Substitutions in a nanobody designed against an actinomycete adenylyl-sulfate kinase

The starting design was a 120-residue nanobody (VHH), modelled against a largely helical patch of adenylyl-sulfate kinase from Actinomycetes. All structures were predicted, and every binding outcome was computed from their interfaces rather than measured.

Target sequence: MGVPLRKLALYGLAGSGKSTVAASLKAELEERGHTVQVIKLAEPLYRIQSHIYATAGKQIGAWEHDNDVLRTVATWLRRINPDYLADDFLARVTQASTGVVINDDLRDATTDYPRLAADGFAFVHITCTDEMRAQRLHARGDHTIVPDSNATWGYDKICADYSVDTTTLAPRDLHDQVDTLLTKWLAKPLD

Starting design: EVQLVESGGGLVQPGGSLTLSCAASGSILGLLRAAWYRQAPGKKRELVAEIIPFDITEYMDSVKGRFTISRDNAKNSVYLQMNSLRAEDTAVYYCAALVSRRGRPSALHWGQGTLVTVSS

In silico complex, binder last:
Amino acid sequence: MGVPLRKLALYGLAGSGKSTVAASLKAELEERGHTVQVIKLAEPLYRIQSHIYATAGKQIGAWEHDNDVLRTVATWLRRINPDYLADDFLARVTQASTGVVINDDLRDATTDYPRLAADGFAFVHITCTDEMRAQRLHARGDHTIVPDSNATWGYDKICADYSVDTTTLAPRDLHDQVDTLLTKWLAKPLD
Amino acid sequence: EVQLVESGGGLVQPGGSLTLSCAASGSILGLLRAAWYRQAPGKKRELVAEIIPFDITEYMDSVKGRFTISRDNAKNSVYLQMNSLRAEDTAVYYCAALVSRRGRPSALHWGQGTLVTVSS
Repeated sequence: MGVPLRKLALYGLAGSGKSTVAASLKAELEERGHTVQVIKLAEPLYRIQSHIYATAGKQIGAWEHDNDVLRTVATWLRRINPDYLADDFLARVTQASTGVVINDDLRDATTDYPRLAADGFAFVHITCTDEMRAQRLHARGDHTIVPDSNATWGYDKICADYSVDTTTLAPRDLHDQVDTLLTKWLAKPLD
Repeated sequence: EVQLVESGGGLVQPGGSLTLSCAASGSILGLLRAAWYRQAPGKKRELVAEIIPFDITEYMDSVKGRFTISRDNAKNSVYLQMNSLRAEDTAVYYCAALVSRRGRPSALHWGQGTLVTVSS
């Protein structure tokens, strides 16, 4: 038997601070002696985006998002094989060499969430006020007008095990919420 | 029942070439993602090359320009062409593939491995 794997998935609206919380969780888990890997559902989409840009004679940074390309590729892949992204993700989770896996980009509440839930993921809802989200999106230059609510993304269908409020990102407040979450989560027996 | 069977390993001199093959047997719809891994004695298994939809490929840095992954969907097969082989490439090479089957979620399968030895 290998070391039991603990799995955590973060979800929340754009601008809610998912990647900041993921980094804080990873750092605190590592301080507690765990090995941690962040694995994204969208990894194949970023690689396809890079290939499309290269074919057109341009490059795009690994952290850069062409949202139109990513959305279009995701739509096409899901139409061709609705299970591909979840199947690919879960295969990569199986290959993880760490004791903890964190997913920070769950967005599909209909197809992907049930698959992750069936695979034993715990779920963390990352929240903040709409005012703070708008401020964060504006500051990073994301002015795309899209209906953007829990109902629009179907997040009200996800049963969160934990919640983290990022309305303030003061380091002590985030650390305390993360510390409390991890203490509760790590106390649960595996399967 | 799906099996992946590697072949094409062997002993080769430095600078030589080998082609590894990996064939899927059984009733399958296709291979969605495929990869070659290798494991040298006493070392962790490492990803060497992978191929994903649209035949997009990625390689570990030390093999770029020397190795080529490809696939033949009609034969449900994956290949690794290895050129300019070095002693450091000595390892057991494993094929892994995400296999699509009718009526079941796709699943990752592994081959048993084929030994590549690069020695003068």

Residues are numbered sequentially along each chain, not by an antibody scheme, and belong to the binder unless marked as the target's.

In the starting model, CDR2 lay across target P44, R47, I48 and H51. Binder E50 and E58 formed salt bridges with target R47, while I52 rested on target P44 and R47, F54 on target I48, and I56 on target I48 and H51. Binder P53 met target Y84, as did L32 from CDR1. Also in CDR1, R33 paired with target E43 and D88 and lay near target R47 and R92. In CDR3, L98 touched target D87 and D88, S106 hydrogen-bonded to target D87, and L108 reached target A91 and Q95. Framework W110 also leaned on target Q95. Each mutant was made from the running best, initially this design.

Mutant 1. R33E+P53I ranked higher than the start and became the running best. Arginine at 33 had made salt bridges, but at the price of sitting near the positive charges of target R47 and R92. Glutamate gave up those bridges, hydrogen-bonded to target Y84 and lay against target Y84 and D88, despite sharing the latter's charge. Isoleucine at 53 kept proline's contact with target Y84 and added target I48. Elsewhere, E58 stopped packing against target R47, and L98 lost target D88. Relief of positive-charge repulsion and wider nonpolar contact were both plausible causes, but neither substitution was tested alone.

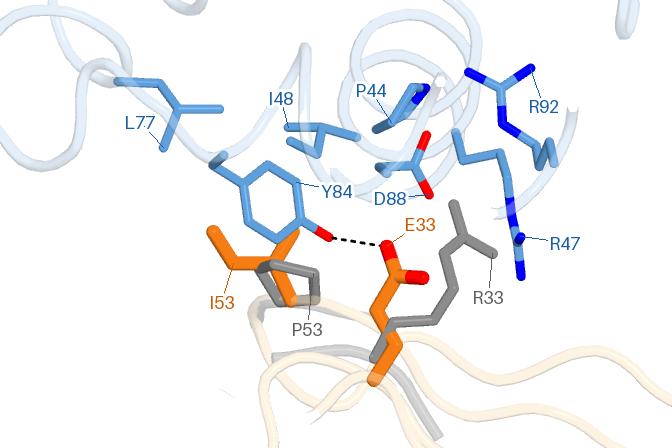
R33E+P53I near target R47, I48, Y84, D88 and R92, with old side chains in gray, new ones in orange and target residues in blue. The close-ups each come from a single predicted structure, whose polar contacts are dashed; the text follows the consensus of the predictions, so the two can differ.

Mutant 2. With L98K, predicted affinity decreased sharply. Leucine had rested against target D87, and a lysine might have been expected to pair with that acid, yet the mutant could not be placed reliably on the target. With no new contacts to inspect, one could only infer that leucine's branched, nonpolar shape mattered more than an opposite charge. L98 was kept.

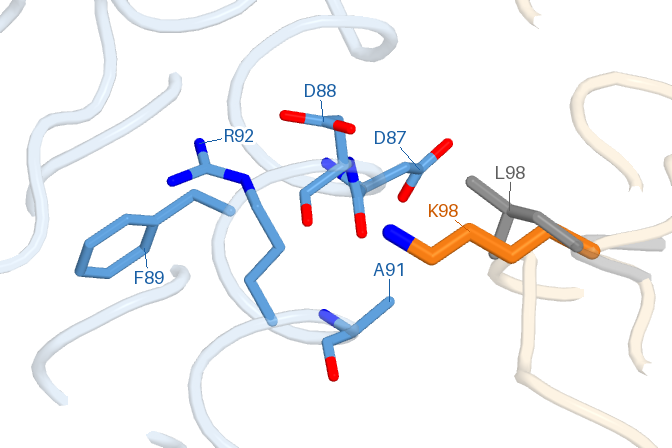
L98K laid onto the earlier design's pose, beside target D87, D88, A91 and R92.

Mutant 3. E33I+E50Y was predicted to bind far worse than the running best and was dropped. It removed both the carboxylate that hydrogen-bonded to target Y84 and the one at position 50 that paired with target R47. No trustworthy complex emerged. Either lost polar interaction, or the bulk of the tyrosine, could have been responsible.

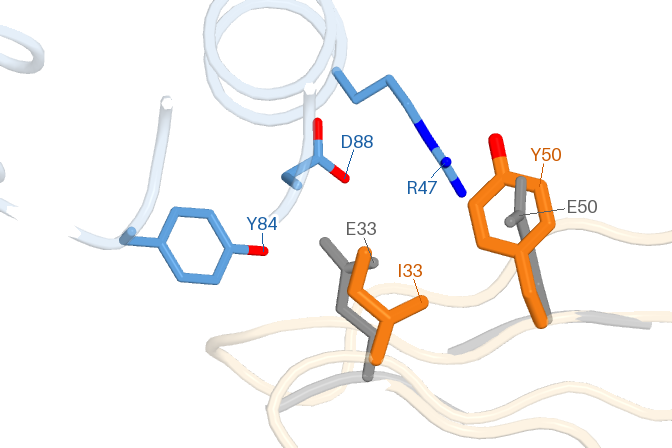
E33I+E50Y superimposed on the earlier pose, with target R47, Y84 and D88.

Mutant 4. Predicted binding was greatly reduced by I52E, so isoleucine stayed. It had lain against target R47, whereas the glutamate mutant had no dependable binding geometry. An arginine offers a hydrocarbon stem as well as a charged tip, and position 52 probably served as a nonpolar partner. Another acid near binder E33, E50 and E58 may also have concentrated too much negative charge.

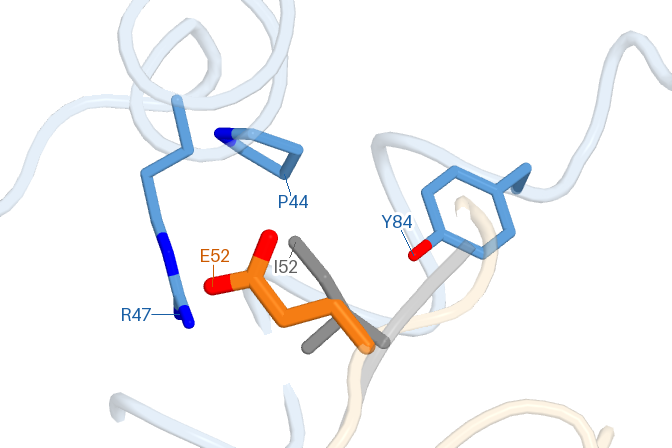
I52E overlaid on the earlier pose, near target P44, R47 and Y84.

Mutant 5. E33M+S106N ranked far lower and was not carried forward. In the running best, E33 hydrogen-bonded to target Y84 and S106 to target D87. Methionine is a poor hydrogen-bond partner, and asparagine holds its polar atoms farther out than serine does. Both bonds may therefore have suffered, although the modelled complex was too uncertain to show it.

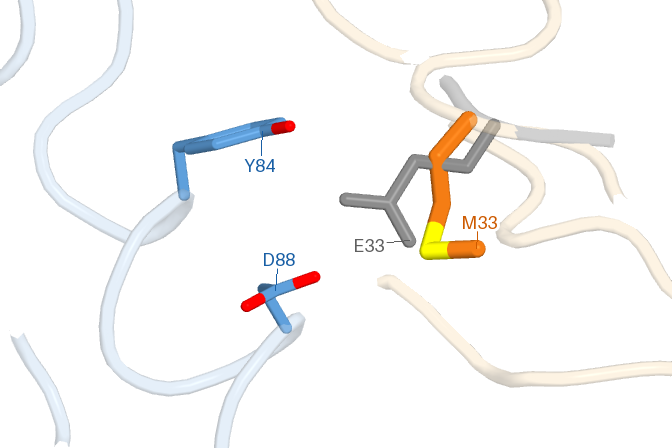
E33M with target Y84 and D88.

Mutant 6. For E33D+F54K, predicted affinity decreased steeply, and the running best stood. Aspartate kept the charge at 33 but shortened its reach toward target Y84. Lysine replaced the aromatic ring that had covered target I48 with a charged chain, generally a poor match for a hydrophobic surface. The binder's position was unresolved, and the two effects could not be separated.

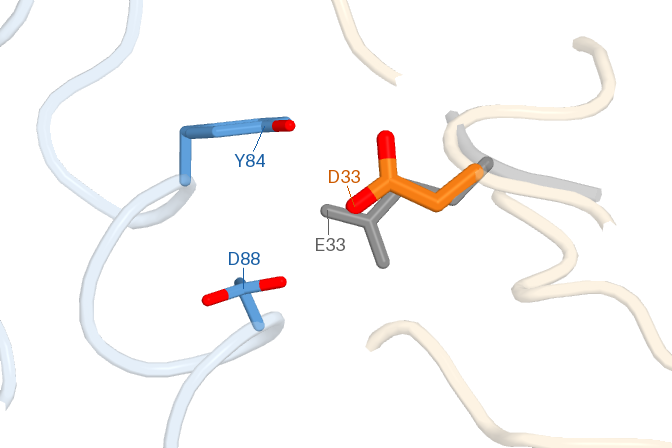
E33D placed on the earlier pose, next to target Y84 and D88.

Mutant 7. E50D improved predicted binding and became the running best. Glutamate had both pressed against target R47 and formed a salt bridge with it. Aspartate, one methylene shorter, kept only the bridge, and binder E58 regained its packing against the same arginine. As a lone substitution, E50D earned the credit. The shorter acid may have let the neighbouring side chains settle more comfortably around target R47.

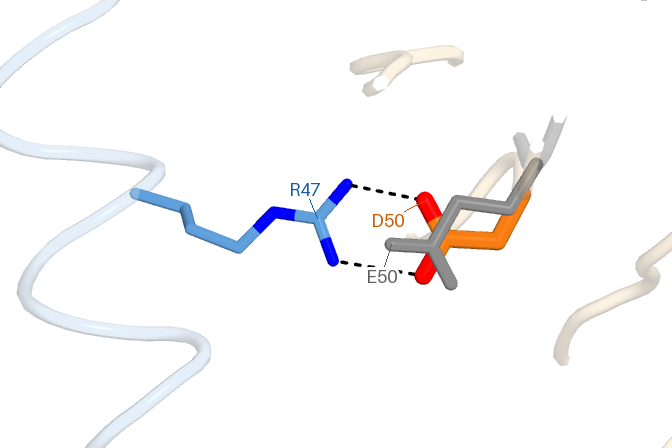
E50D beside target R47.

Mutant 8. Predicted affinity increased with I53V+I56V, and both substitutions joined the running best. Each trimmed one carbon from a branched hydrophobic side chain. V53 retained the contacts with target I48 and Y84, including a backbone hydrogen bond to the tyrosine that I53 had by then, and newly touched target L77. V56 met target R47, I48 and H51 just as I56 had, while framework W110 lost contact with target Q95. That a smaller residue gained a neighbour suggested closer seating of CDR2, though the benefit could not be assigned to either valine alone.

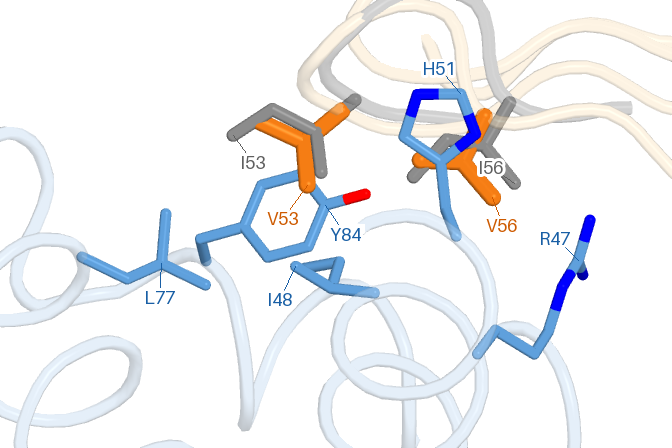
I53V+I56V among target R47, I48, H51, L77 and Y84.

Mutant 9. D50E+E58Y was predicted to bind worse and was set aside. Position 50 still formed its salt bridge with target R47. At 58, however, a glutamate that had packed and paired with that arginine gave way to a tyrosine that only grazed it. That loss may have contributed, but the mutant also reversed the favourable substitution of mutant 7, so the tyrosine could not be singled out.

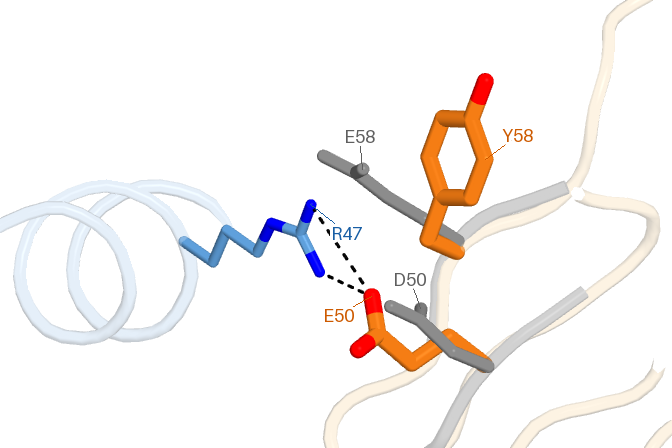
D50E+E58Y around target R47.

Mutant 10. S106R ranked far below the running best, and serine was retained. The small serine had sat against target D87 and hydrogen-bonded to it. Arginine could in principle pair with that acid, but no credible docking was found, perhaps because so long a side chain did not fit. As with L98K, a positive charge near target D87 did not make up for the residue it replaced.

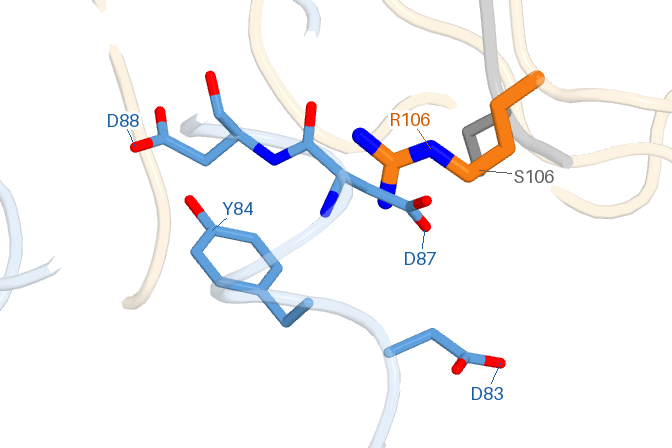
S106R laid over the earlier pose, with target D83, Y84, D87 and D88.

Mutant 11. V53W+L98Y strongly reduced predicted binding and was discarded. Valine had nestled among target I48, L77 and Y84, and leucine had touched target D87. Both replacements were large aromatics, which made crowding a reasonable guess. The prediction gave no reliable arrangement in which to check either site.

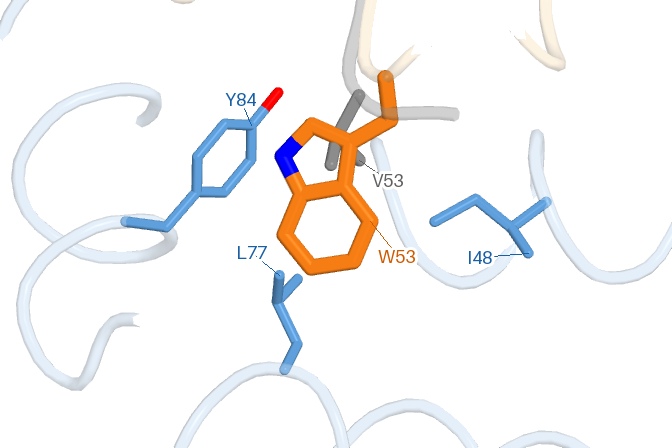
V53W set on the earlier pose, among target I48, L77 and Y84.

Mutant 12. With V53L+F54Y, the design was predicted to bind much worse, leaving the running best as it was. The chemical changes were modest, yet the binder no longer had a well-defined placement. Leucine is longer than valine and branches farther from the backbone, which may have spoiled the fit against target I48, L77 and Y84. Tyrosine added a hydroxyl to the ring that had lain on target I48, possibly where it had no polar partner. Either could have accounted for the drop.

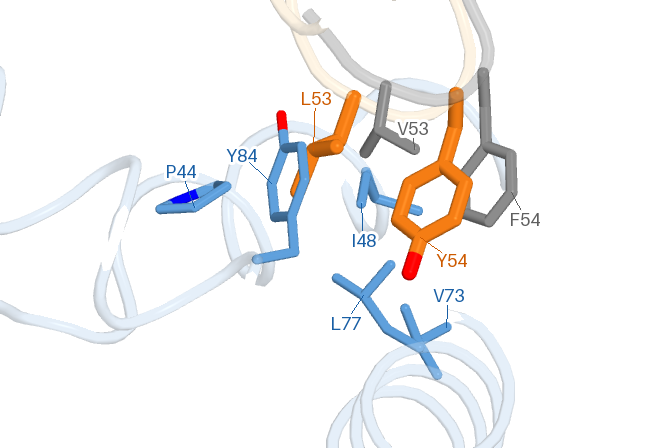
V53L+F54Y superimposed on the earlier pose, with target P44, I48, V73, L77 and Y84.

Mutant 13. D50K+I52M brought a large decrease in predicted affinity and was not kept. Lysine put a positive charge where aspartate had paired with target R47, and flexible methionine replaced the isoleucine resting on target P44 and R47. Repulsion from the arginine was a natural explanation, but the complex was uncertain and the methionine may have contributed too.

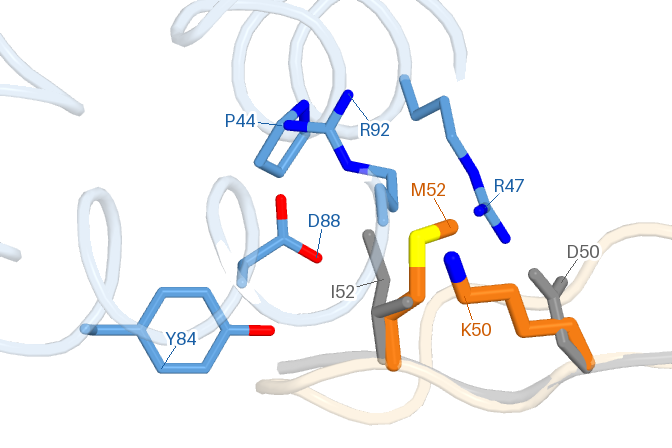
D50K+I52M overlaid on the earlier pose, near target P44, R47, Y84, D88 and R92.

Mutant 14. F54Y+L98E ranked much lower, so neither substitution was adopted. The contacts of F54 with target I48 and of L98 with target D87 could not be followed into the poorly determined new model. Glutamate at 98 would probably have been repelled by that aspartate. F54Y had now appeared in two heavy losses, but its own effect was isolated in neither.

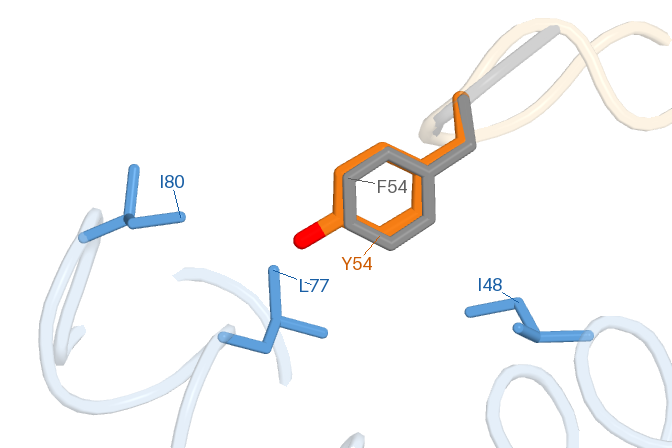
F54Y placed on the earlier pose, beside target I48, L77 and I80.

Mutant 15. Predicted binding was severely reduced in I52L+L98N, which was also dropped. Leucine preserved the hydrophobic character of position 52 but changed the shape presented to target P44 and R47. Asparagine made position 98, beside target D87, polar. No convincing pose was available to explain the result, although it was consistent with the losses in the other mutants that replaced I52 or L98.

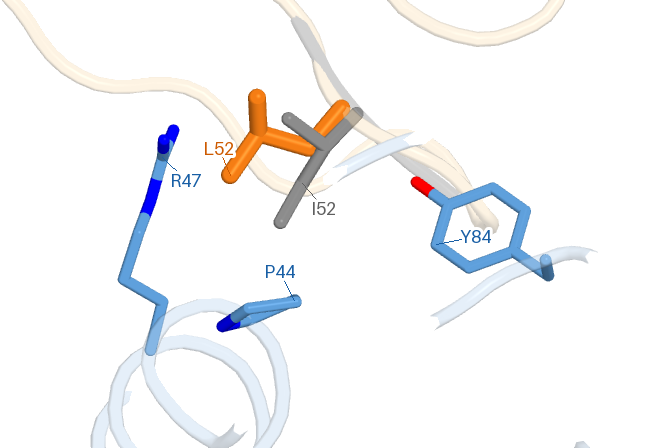
I52L laid onto the earlier pose, with target P44, R47 and Y84.

Mutant 16. E58R left predicted binding essentially unchanged, and the running best kept its glutamate. The charge reversal turned a salt bridge with target R47 into a close approach of like charges. However, R58 still lay against that residue and found a new salt bridge with target E43. The new pairing plausibly offset the lost one, suggesting that position 58 could use either charged partner.

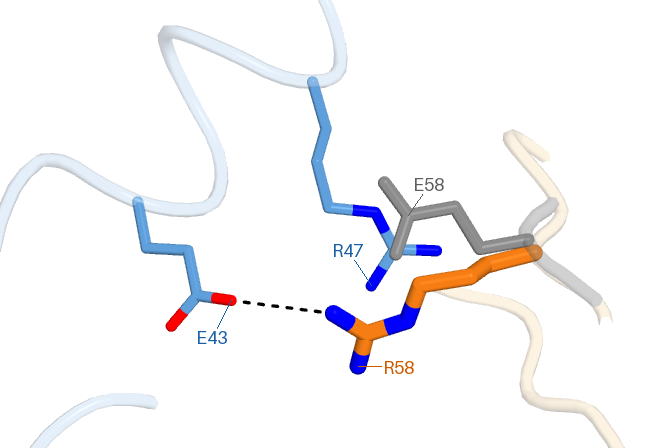
E58R with target E43 and R47.

The best design overall was mutant 8, which differed from the start by R33E+E50D+P53V+I56V. It ranked far higher than the starting design, and its interface was predicted with confidence.

Final design: EVQLVESGGGLVQPGGSLTLSCAASGSILGLLEAAWYRQAPGKKRELVADIIVFDVTEYMDSVKGRFTISRDNAKNSVYLQMNSLRAEDTAVYYCAALVSRRGRPSALHWGQGTLVTVSS

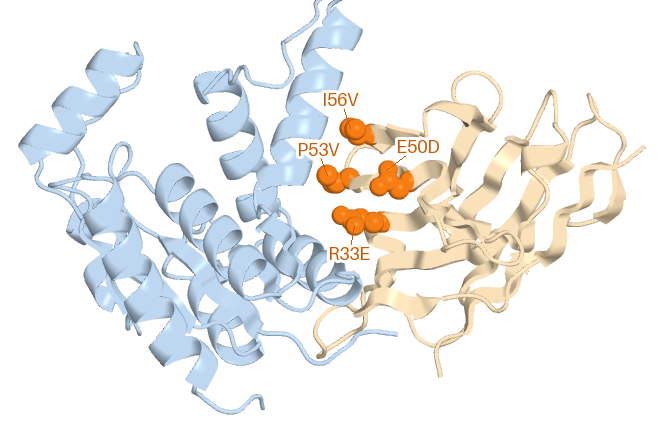
The whole final complex, with the target in pale blue, the binder in pale orange and the side chains that differ from the start as orange spheres.

Against this target, the predictions favoured compact hydrophobic side chains in CDR2, accompanied by well-placed polar groups. Binder I52 covered target P44 and R47, V53 fitted among target I48, L77 and Y84, F54 lay on target I48, and V56 spanned target R47, I48 and H51. Target R47 was best served by an acid at binder position 50, with aspartate preferred to glutamate. Position 58 accepted glutamate or arginine, each with a salt-bridge partner. Target Y84 was also engaged by binder L32 and by a hydrogen bond from E33, although position 33 was only ever changed alongside another. In CDR3, the favoured arrangement kept leucine at 98 and a small hydrogen-bonding serine at 106 against target D87, with L108 on target Q95.

The clearest things to avoid, each shown by a single substitution, were glutamate at 52, lysine at 98 and arginine at 106. All offered a charge opposite to that of a nearby target residue, and all greatly reduced predicted binding. Paired substitutions argued less directly against replacing E33 or F54, removing the acid at 50, or putting leucine or tryptophan at 53. On this surface, the predictions favoured preserving close packing and modestly trimming side chains over adding bulk or trading a snug contact for a possible salt bridge.